# Designing a nanobody against a ferredoxin

The target is a ferredoxin from the FCB group of bacteria, possibly one domain of a larger protein: MPIKVTHLREKCIGCGSCAETDPNHWTMSSKDGKAILKKSQKKGKYFIRKIDEIFLEDTKQAAELCPVNIIEVHDHSVKKKALCEQLPE

The starting binder is a nanobody (VHH) of 124 residues: QVQLQESGGGLVQAGGSLKLSCTASGLTSYTRVMGWFRQIARKKREFVASINIYTGITNYLDSVKGRFIISRDDAKNTLYLQMNSLKPEDTAVYYCAALALVREGGRVQLPKYWGQGTQVTVSS

Modelled complex:
């Protein structure tokens, strides 16, 4: 089951940590210096992509390092705990 | 070790201008981004402006874009924030920041260094 990653790109400051940590899914734009979530779709202000769950650790690390906390990782896979788990936050 | 010292804050009337300075010492080759954040009392610090140390590419909070200009003097290790067309909503403590990108134990880390802050007050 895929994980969902969201990026509020307008608030990105271009530190590069996501692209260094998780280069399979992130690159840095030469035009505005902000991170690009590769193959993402824009929905409102957010860029959204479903990523294979095997990349969960890399994706979580990129989100944790973001200095403006604009990357969210939502693990909604059926392989996560049966129920009684933490909310997606 | 990285040390940052802000100056240039003060009281200014709406529509006025102010230039903040941040002198830096101990910056390493791992420093990637320098920038300004601001904090209104009891609220979270918010990003204002940044500059990439190597590429010079800048980023701005949307509400300050076109009014604020970040710049850097490499020879003096000094970061500036020119603030024009100031509004009462810009009243805050402004912090200089340096963000480094390093590997430690094979993991990527992003240490953040902060100055002590300088107060900017914009009267209506």
């Amino acid at each position: 089951m895929p994980i969902k990653v969201t990026h509020l790109r307008e608030k990105c400051i271009g530190c590069g940590s996501c692209a260094e940590t998780d280069p399979n899914h992130w690159t840095m734009s030469s035009k505005d210096g902000k991170a690009i979530l590769k193959k993402s779709q824009k929905k409102g202000k957010y860029f959204i992509r479903k990523i294979d769950e095997i990349f969960l650790e890399d994706t979580k690390q990129a989100a944790e390092l973001c200095p403006v906390n604009i990357i969210e990782v939502h693990d909604h896979s059926v392989k996560k705990k049966a129920l009684c788990e933490q909310l997606p936050e | 070790q990285v040390q940052l010292q802000e100056s240039g804050g003060g009281l200014v009337q709406a529509g006025g201008s102010l230039k903040l300075s941040c002198t830096a010492s101990g910056l390493t080759s791992y420093t990637r981004v320098m920038g300004w954040f601001r904090q209104i009392a009891r609220k979270k610090r918010e990003f204002v402006a940044s500059i990439n140390i190597y590429t010079g590419i800048t980023n701005y909070l949307d509400s300050v874009k076109g009014r604020f200009i970040i710049s850097r003097d490499d020879a003096k290790n000094t970061l500036y924030l020119q603030m024009n067309s100031l509004k009462p909503e810009d009243t805050a403590v402004y912090y200089c920041a340096a963000l480094a990108l390093v590997r430690e134990g094979g993991r990527v880390q992003l240490p953040k260094y902060w100055g002590q802050g300088t107060q900017v007050t914009v009267s209506s």

The site includes the target's loop residues I13, C15, D32 and P67, and its helical residues S17, E20, T21, Q61 and L65. The binder meets it with all three variable loops (CDR1, CDR2 and CDR3) and some framework. Numbering is sequential along each chain and follows no antibody scheme.

All structures and binding effects here are computed, and none of these binders has been made or tested. Each design is built from, and compared with, the best one so far, called the parent. Substitutions are always in the binder, and target residues are identified as such.

## CDR3 and the target's helices

Problem: What do R32K/K112Y, in CDR1 and CDR3, do to the starting design?

Solution: Predicted binding is much weaker, and the parent stays. R32 only grazes target C15 in the parent, while K112 rests against target P67. The new design has no reliable placement on the target, so neither substitution can be singled out.

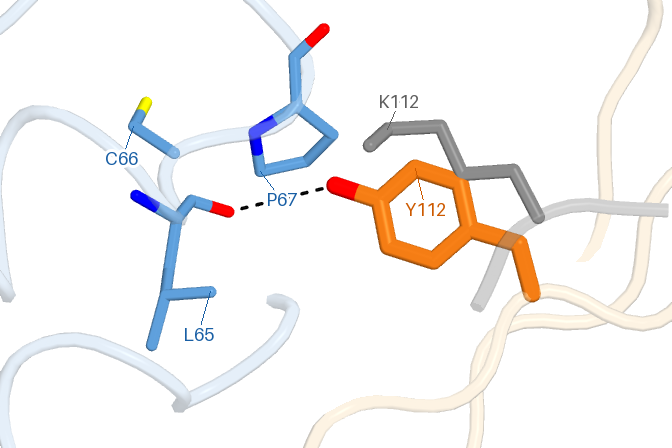
K112Y near target L65, C66 and P67, with the old side chain gray, the new one orange and target residues blue. Dashes in these pictures mark polar contacts in a single prediction; the description keeps to bonds found in a majority of the models.

Problem: How does L101E/R107L, both in CDR3, compare?

Solution: Computed binding goes down sharply, so the pair is dropped. L101 lies against target S17 and E20, whereas R107 just brushes target Q61. No dependable complex emerges, but a glutamate at 101 could plausibly repel the target's E20.

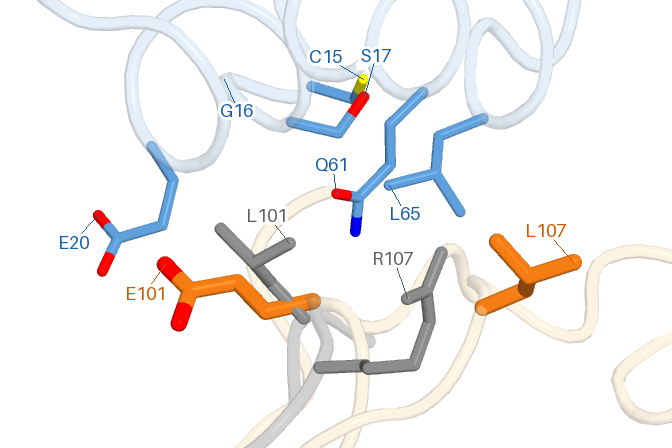
L101E/R107L laid onto the parent's pose, near target S17, E20 and Q61.

Problem: What happens with L101Q alone?

Solution: The design is predicted to bind far worse, and L101 stays. Glutamine is uncharged, yet the model again cannot place the binder with confidence. Charge repulsion cannot explain this loss, which suggests that leucine's nonpolar surface or shape matters against target S17 and E20.

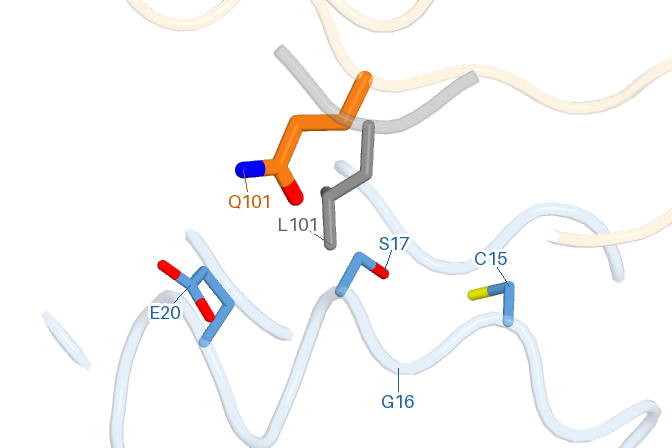
L101Q laid onto the parent's pose, near target S17 and E20.

## Around the target's I13 loop

Problem: What is the effect of V33L/Q109E, in CDR1 and CDR3?

Solution: Predicted affinity increases, and this becomes the parent. V33 touches only target C15, but the longer leucine also covers target I13 and G14. Position 109 goes from skimming target L65 to having no consistent contact. The wider nonpolar cover is a plausible cause, although the two substitutions are not separated.

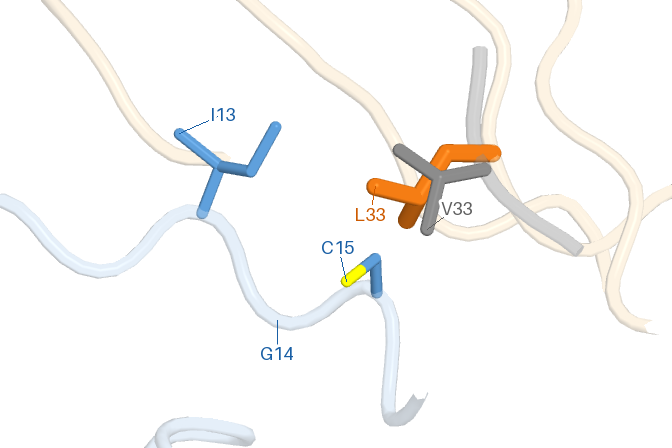
V33L beside target I13, G14 and C15.

Problem: How does CDR1 respond to R32Y/L33Y?

Solution: Predicted binding is much weaker, and the parent is retained. In this parent, R32 hydrogen-bonds to the backbone of target C15, and L33 covers target I13 through C15. Two aromatic rings may crowd that loop, but the design yields no trustworthy structure to check.

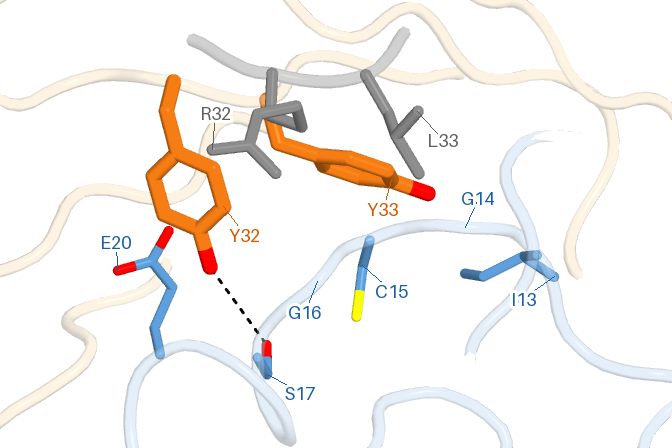
R32Y/L33Y near target I13, G14, C15 and E20.

Problem: What about L33T/L110I, in CDR1 and CDR3?

Solution: Computed binding drops steeply, and both leucines stay. L33 sits on the target's I13 loop, and L110 on target C15, S17 and P67. Threonine and isoleucine branch close to the backbone and may fit these surfaces poorly. The binder's position becomes uncertain, leaving each substitution's share unknown.

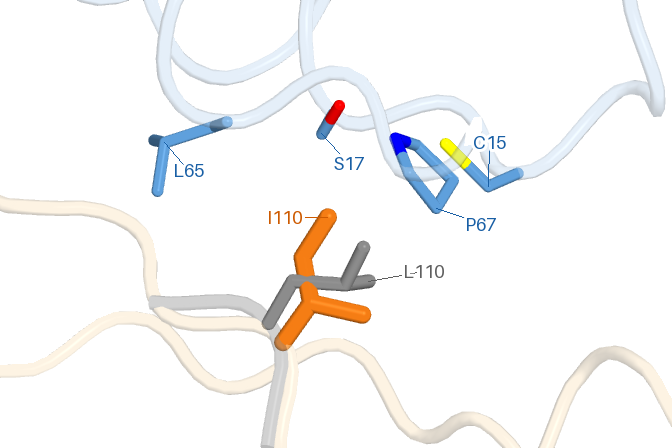
L110I near target C15, S17, L65 and P67.

Problem: What does N59Q do in CDR2?

Solution: The design is predicted to bind better and takes over as parent. N59 touches only target I13. Glutamine keeps that contact, lies against target K34 and hydrogen-bonds to the backbone of target D32. Its extra methylene apparently brings the same amide group within reach of a partner.

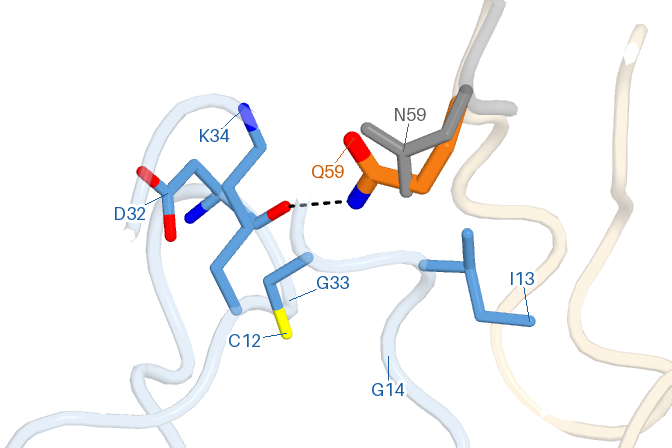
N59Q among target I13, D32, G33 and K34.

## CDR3 along target T21, L65 and P67

Problem: How does L99Y/V108Y fare in CDR3?

Solution: Predicted affinity decreases, so the parent stands. Y99 touches target P67, as leucine does. Y108 keeps valine's contacts with target T21 and L65 but trades target E20 for Q61. Elsewhere, binder R32 gains a salt bridge to target E20, and binder N52 a hydrogen bond to the backbone of target G14. Meanwhile, binder L33 leaves target G14, and binder D62 loses a salt bridge to target K11. These mixed changes do not identify a cause.

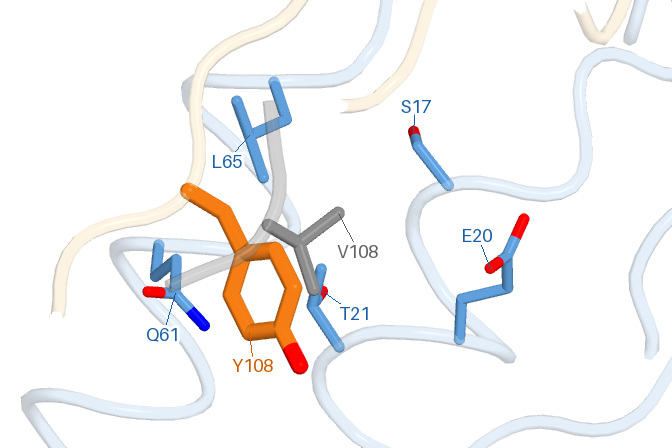
V108Y near target E20, T21, Q61 and L65.

Problem: What follows from E109M in CDR3?

Solution: Computed binding is about the same, and the parent keeps E109. Both side chains only graze target L65, which may be why exchanging a charge for a nonpolar group matters little.

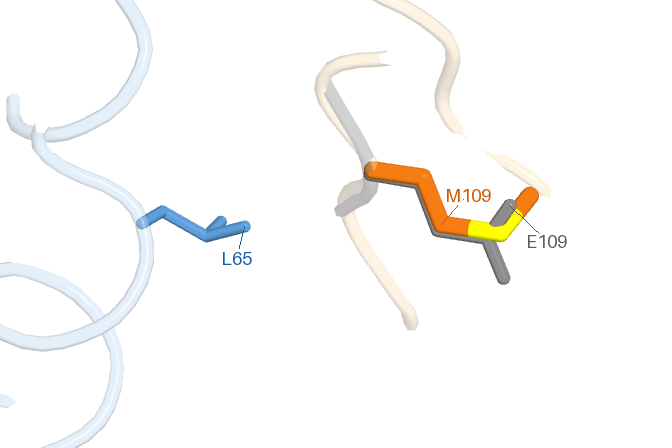
E109M beside target L65.

Problem: What is the outcome of R32N/L99Y, in CDR1 and CDR3?

Solution: Predicted binding is weaker, and neither is kept. Here R32 only brushes target C15 and G16, while N32 hydrogen-bonds to the C15 backbone. Y99 adds target I13 to leucine's contact with P67. However, binder K112 leaves target P67, and binder D62 loses its bridge to target K11. L99Y is common to this design and L99Y/V108Y, making it a suspect, though it is never tried alone.

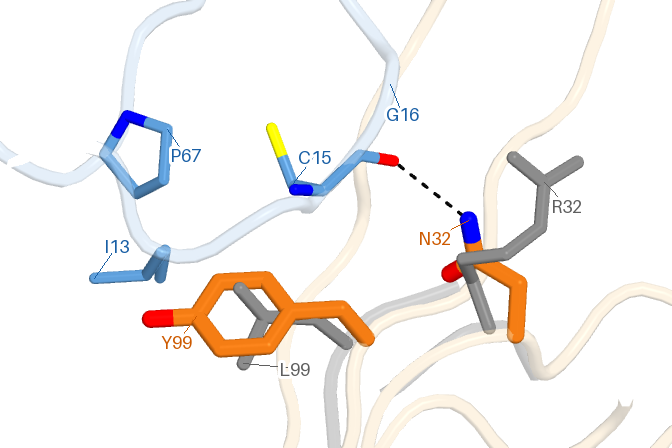
R32N/L99Y near target I13, C15, G16 and P67.

Problem: What happens when V108Y/E109M are combined in CDR3?

Solution: Computed binding goes up, giving a new parent. V108 touches target E20, T21 and L65, whereas Y108 rests on target T21 and Q61. M109 still only skims target L65. Binder R32 forms a salt bridge with target E20, binder N52 hydrogen-bonds to the backbone of target G14, and binder L101 shifts from target G16 to T21. The binder gives up D62's bridge to target K11 and R103's hydrogen bond to the backbone of target E20.

Since E109M alone makes little difference, the tyrosine probably drives the gain, though it may depend on its neighbor. The new R32 and N52 contacts appear in both designs that introduce Y108, suggesting that it reseats the wider interface.

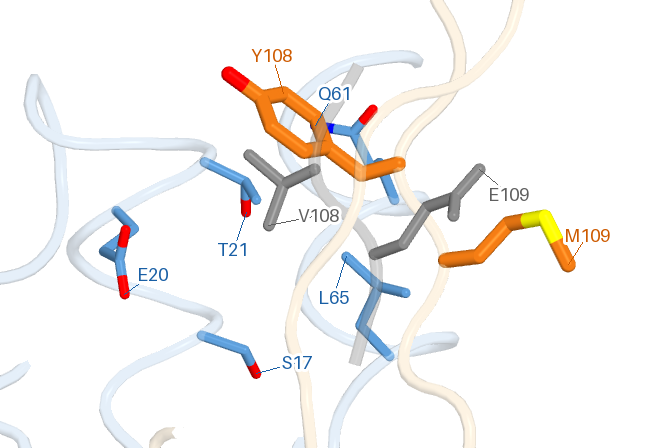
V108Y/E109M near target E20, T21, Q61 and L65.

## The contacts at target E20 and D32

Problem: What do R32K/Q59K, in CDR1 and CDR2, bring?

Solution: Predicted affinity decreases greatly, and the parent remains. R32 now pairs with target E20, while Q59 bonds to the backbone of target D32. Lysine keeps the charge at 32 but lacks arginine's broad hydrogen-bonding group, and at 59 it could repel target K34. With no reliable complex, both explanations are tentative.

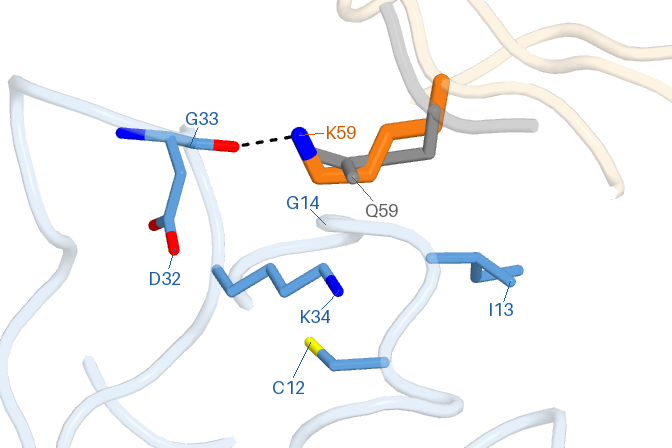
Q59K near target I13, D32 and K34.

Problem: How does R32N/Y108F, in CDR1 and CDR3, compare?

Solution: It is predicted to bind worse and is set aside. N32 exchanges arginine's salt bridge with target E20 for a hydrogen bond to the backbone of target C15. F108 touches target T21 and Q61 just as tyrosine does. The lost bridge is the more visible explanation, but the missing hydroxyl could also matter.

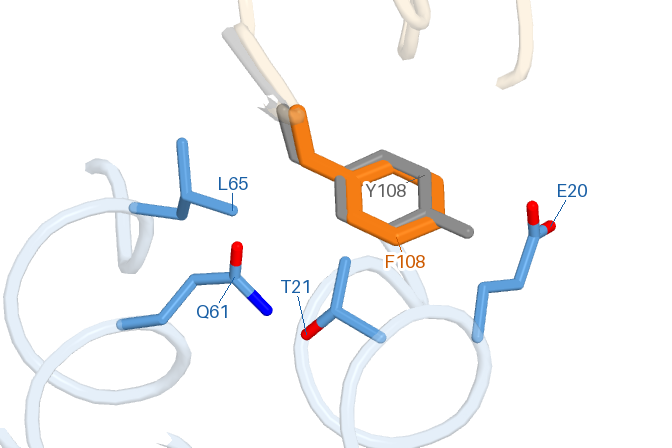
Y108F near target T21 and Q61.

Problem: What results from Q59N/Y108V, which restores the starting residues at these positions?

Solution: Computed binding goes down a long way, so Q59 and Y108 stay. N59 touches target I13 and K34 but loses the bond to the D32 backbone. V108 returns from target Q61 to E20 and L65, keeping T21. Binder R103 replaces R32 as the salt-bridge partner of target E20, and binder N52 loses its bond to target G14. This reversal fits the view that Q59 and Y108 support the parent's arrangement.

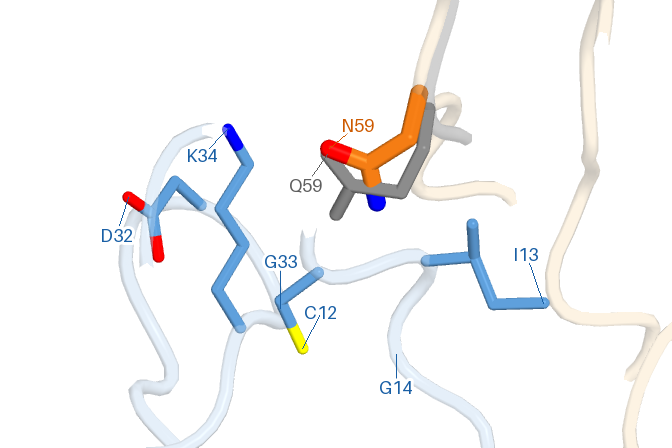
Q59N near target I13, D32 and K34.

Problem: What about R32W/I57G, in CDR1 and CDR2?

Solution: Predicted binding is far weaker, and the parent is unchanged. Tryptophan cannot supply R32's salt bridge to target E20, and glycine removes the side chain that I57 lays against target G33. Either loss could contribute, but the modelled complex is too uncertain to tell.

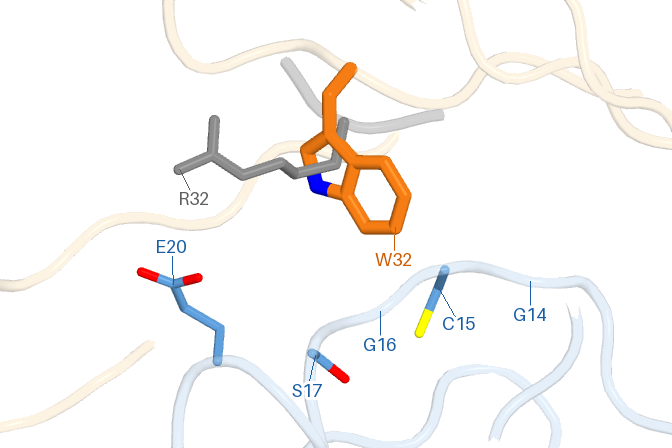
R32W near target C15, S17 and E20.

## Position 110 and target P67

Problem: How does L33I/L110F, in CDR1 and CDR3, fare?

Solution: Predicted affinity falls sharply, and the pair is rejected. L33 covers the target's I13 loop, and L110 now rests on target L65 and P67. Both replacements are hydrophobic, yet no convincing placement emerges, which points to shape as the difficulty at one position or both.

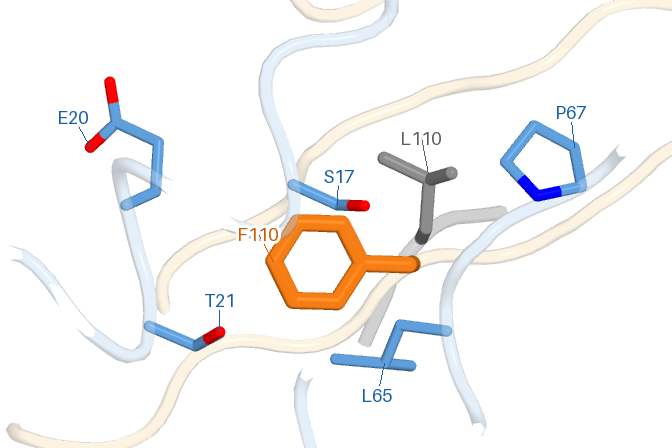
L110F near target S17, L65 and P67.

Problem: What does L110W do on its own?

Solution: The design is predicted to bind much worse, and L110 stays. Leucine's fit against target L65 and P67 gives way to an unresolved binding position. Tryptophan may be too bulky, but the design containing the leucine-sized I110 also fares badly, so shape may matter alongside size.

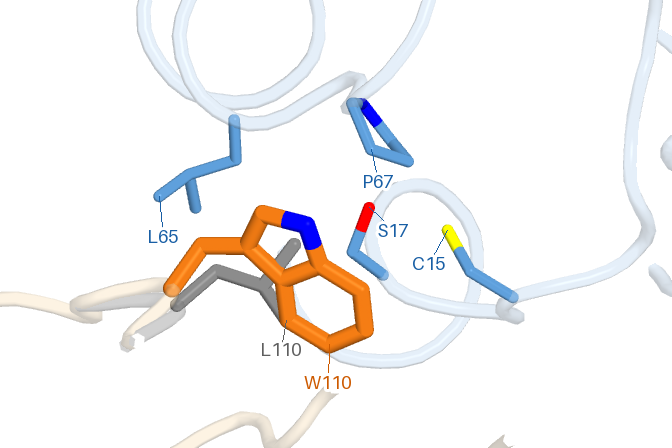
L110W near target C15, S17, L65 and P67.

## The whole interface

The best design is the parent that emerges from V108Y/E109M: QVQLQESGGGLVQAGGSLKLSCTASGLTSYTRLMGWFRQIARKKREFVASINIYTGITQYLDSVKGRFIISRDDAKNTLYLQMNSLKPEDTAVYYCAALALVREGGRYMLPKYWGQGTQVTVSS

Relative to the start, it carries V33L/N59Q/V108Y/Q109M. Its predicted binding is much stronger, and its interface is modelled with confidence.

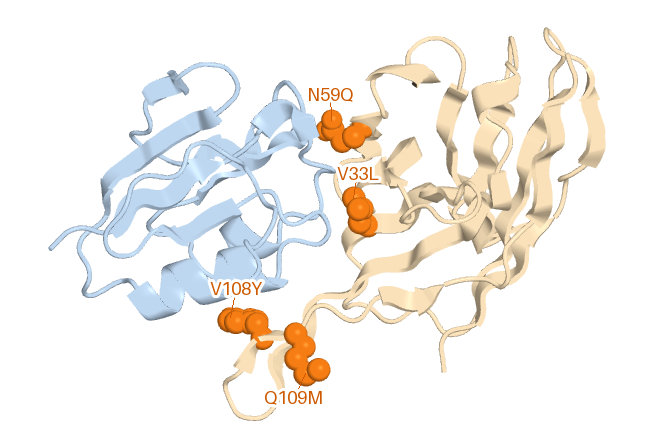
The final complex, with the target pale blue, the binder pale orange and side chains that differ from the start as orange spheres.

## What this target wants from a binder

At the target's I13 loop, the predictions favor nonpolar cover from binder L33 and F47, with binder S50 and N52 hydrogen-bonding to the backbone. Binder position 59 suits glutamine, an uncharged amide long enough to reach the backbone of target D32.

Along the helices, they favor leucine at binder position 101, tyrosine at 108 against target T21 and Q61, and arginine at 32 to pair with target E20. Around target P67, they favor keeping binder L99, L110 and K112. Binder position 109 has little contact and accepts glutamate or methionine.

The clearest substitutions to avoid are L101Q and L110W, each of which greatly weakens predicted binding by itself. Replacing R32 or L33, or putting tyrosine at 99, also looks unfavorable, although that evidence comes only from paired substitutions.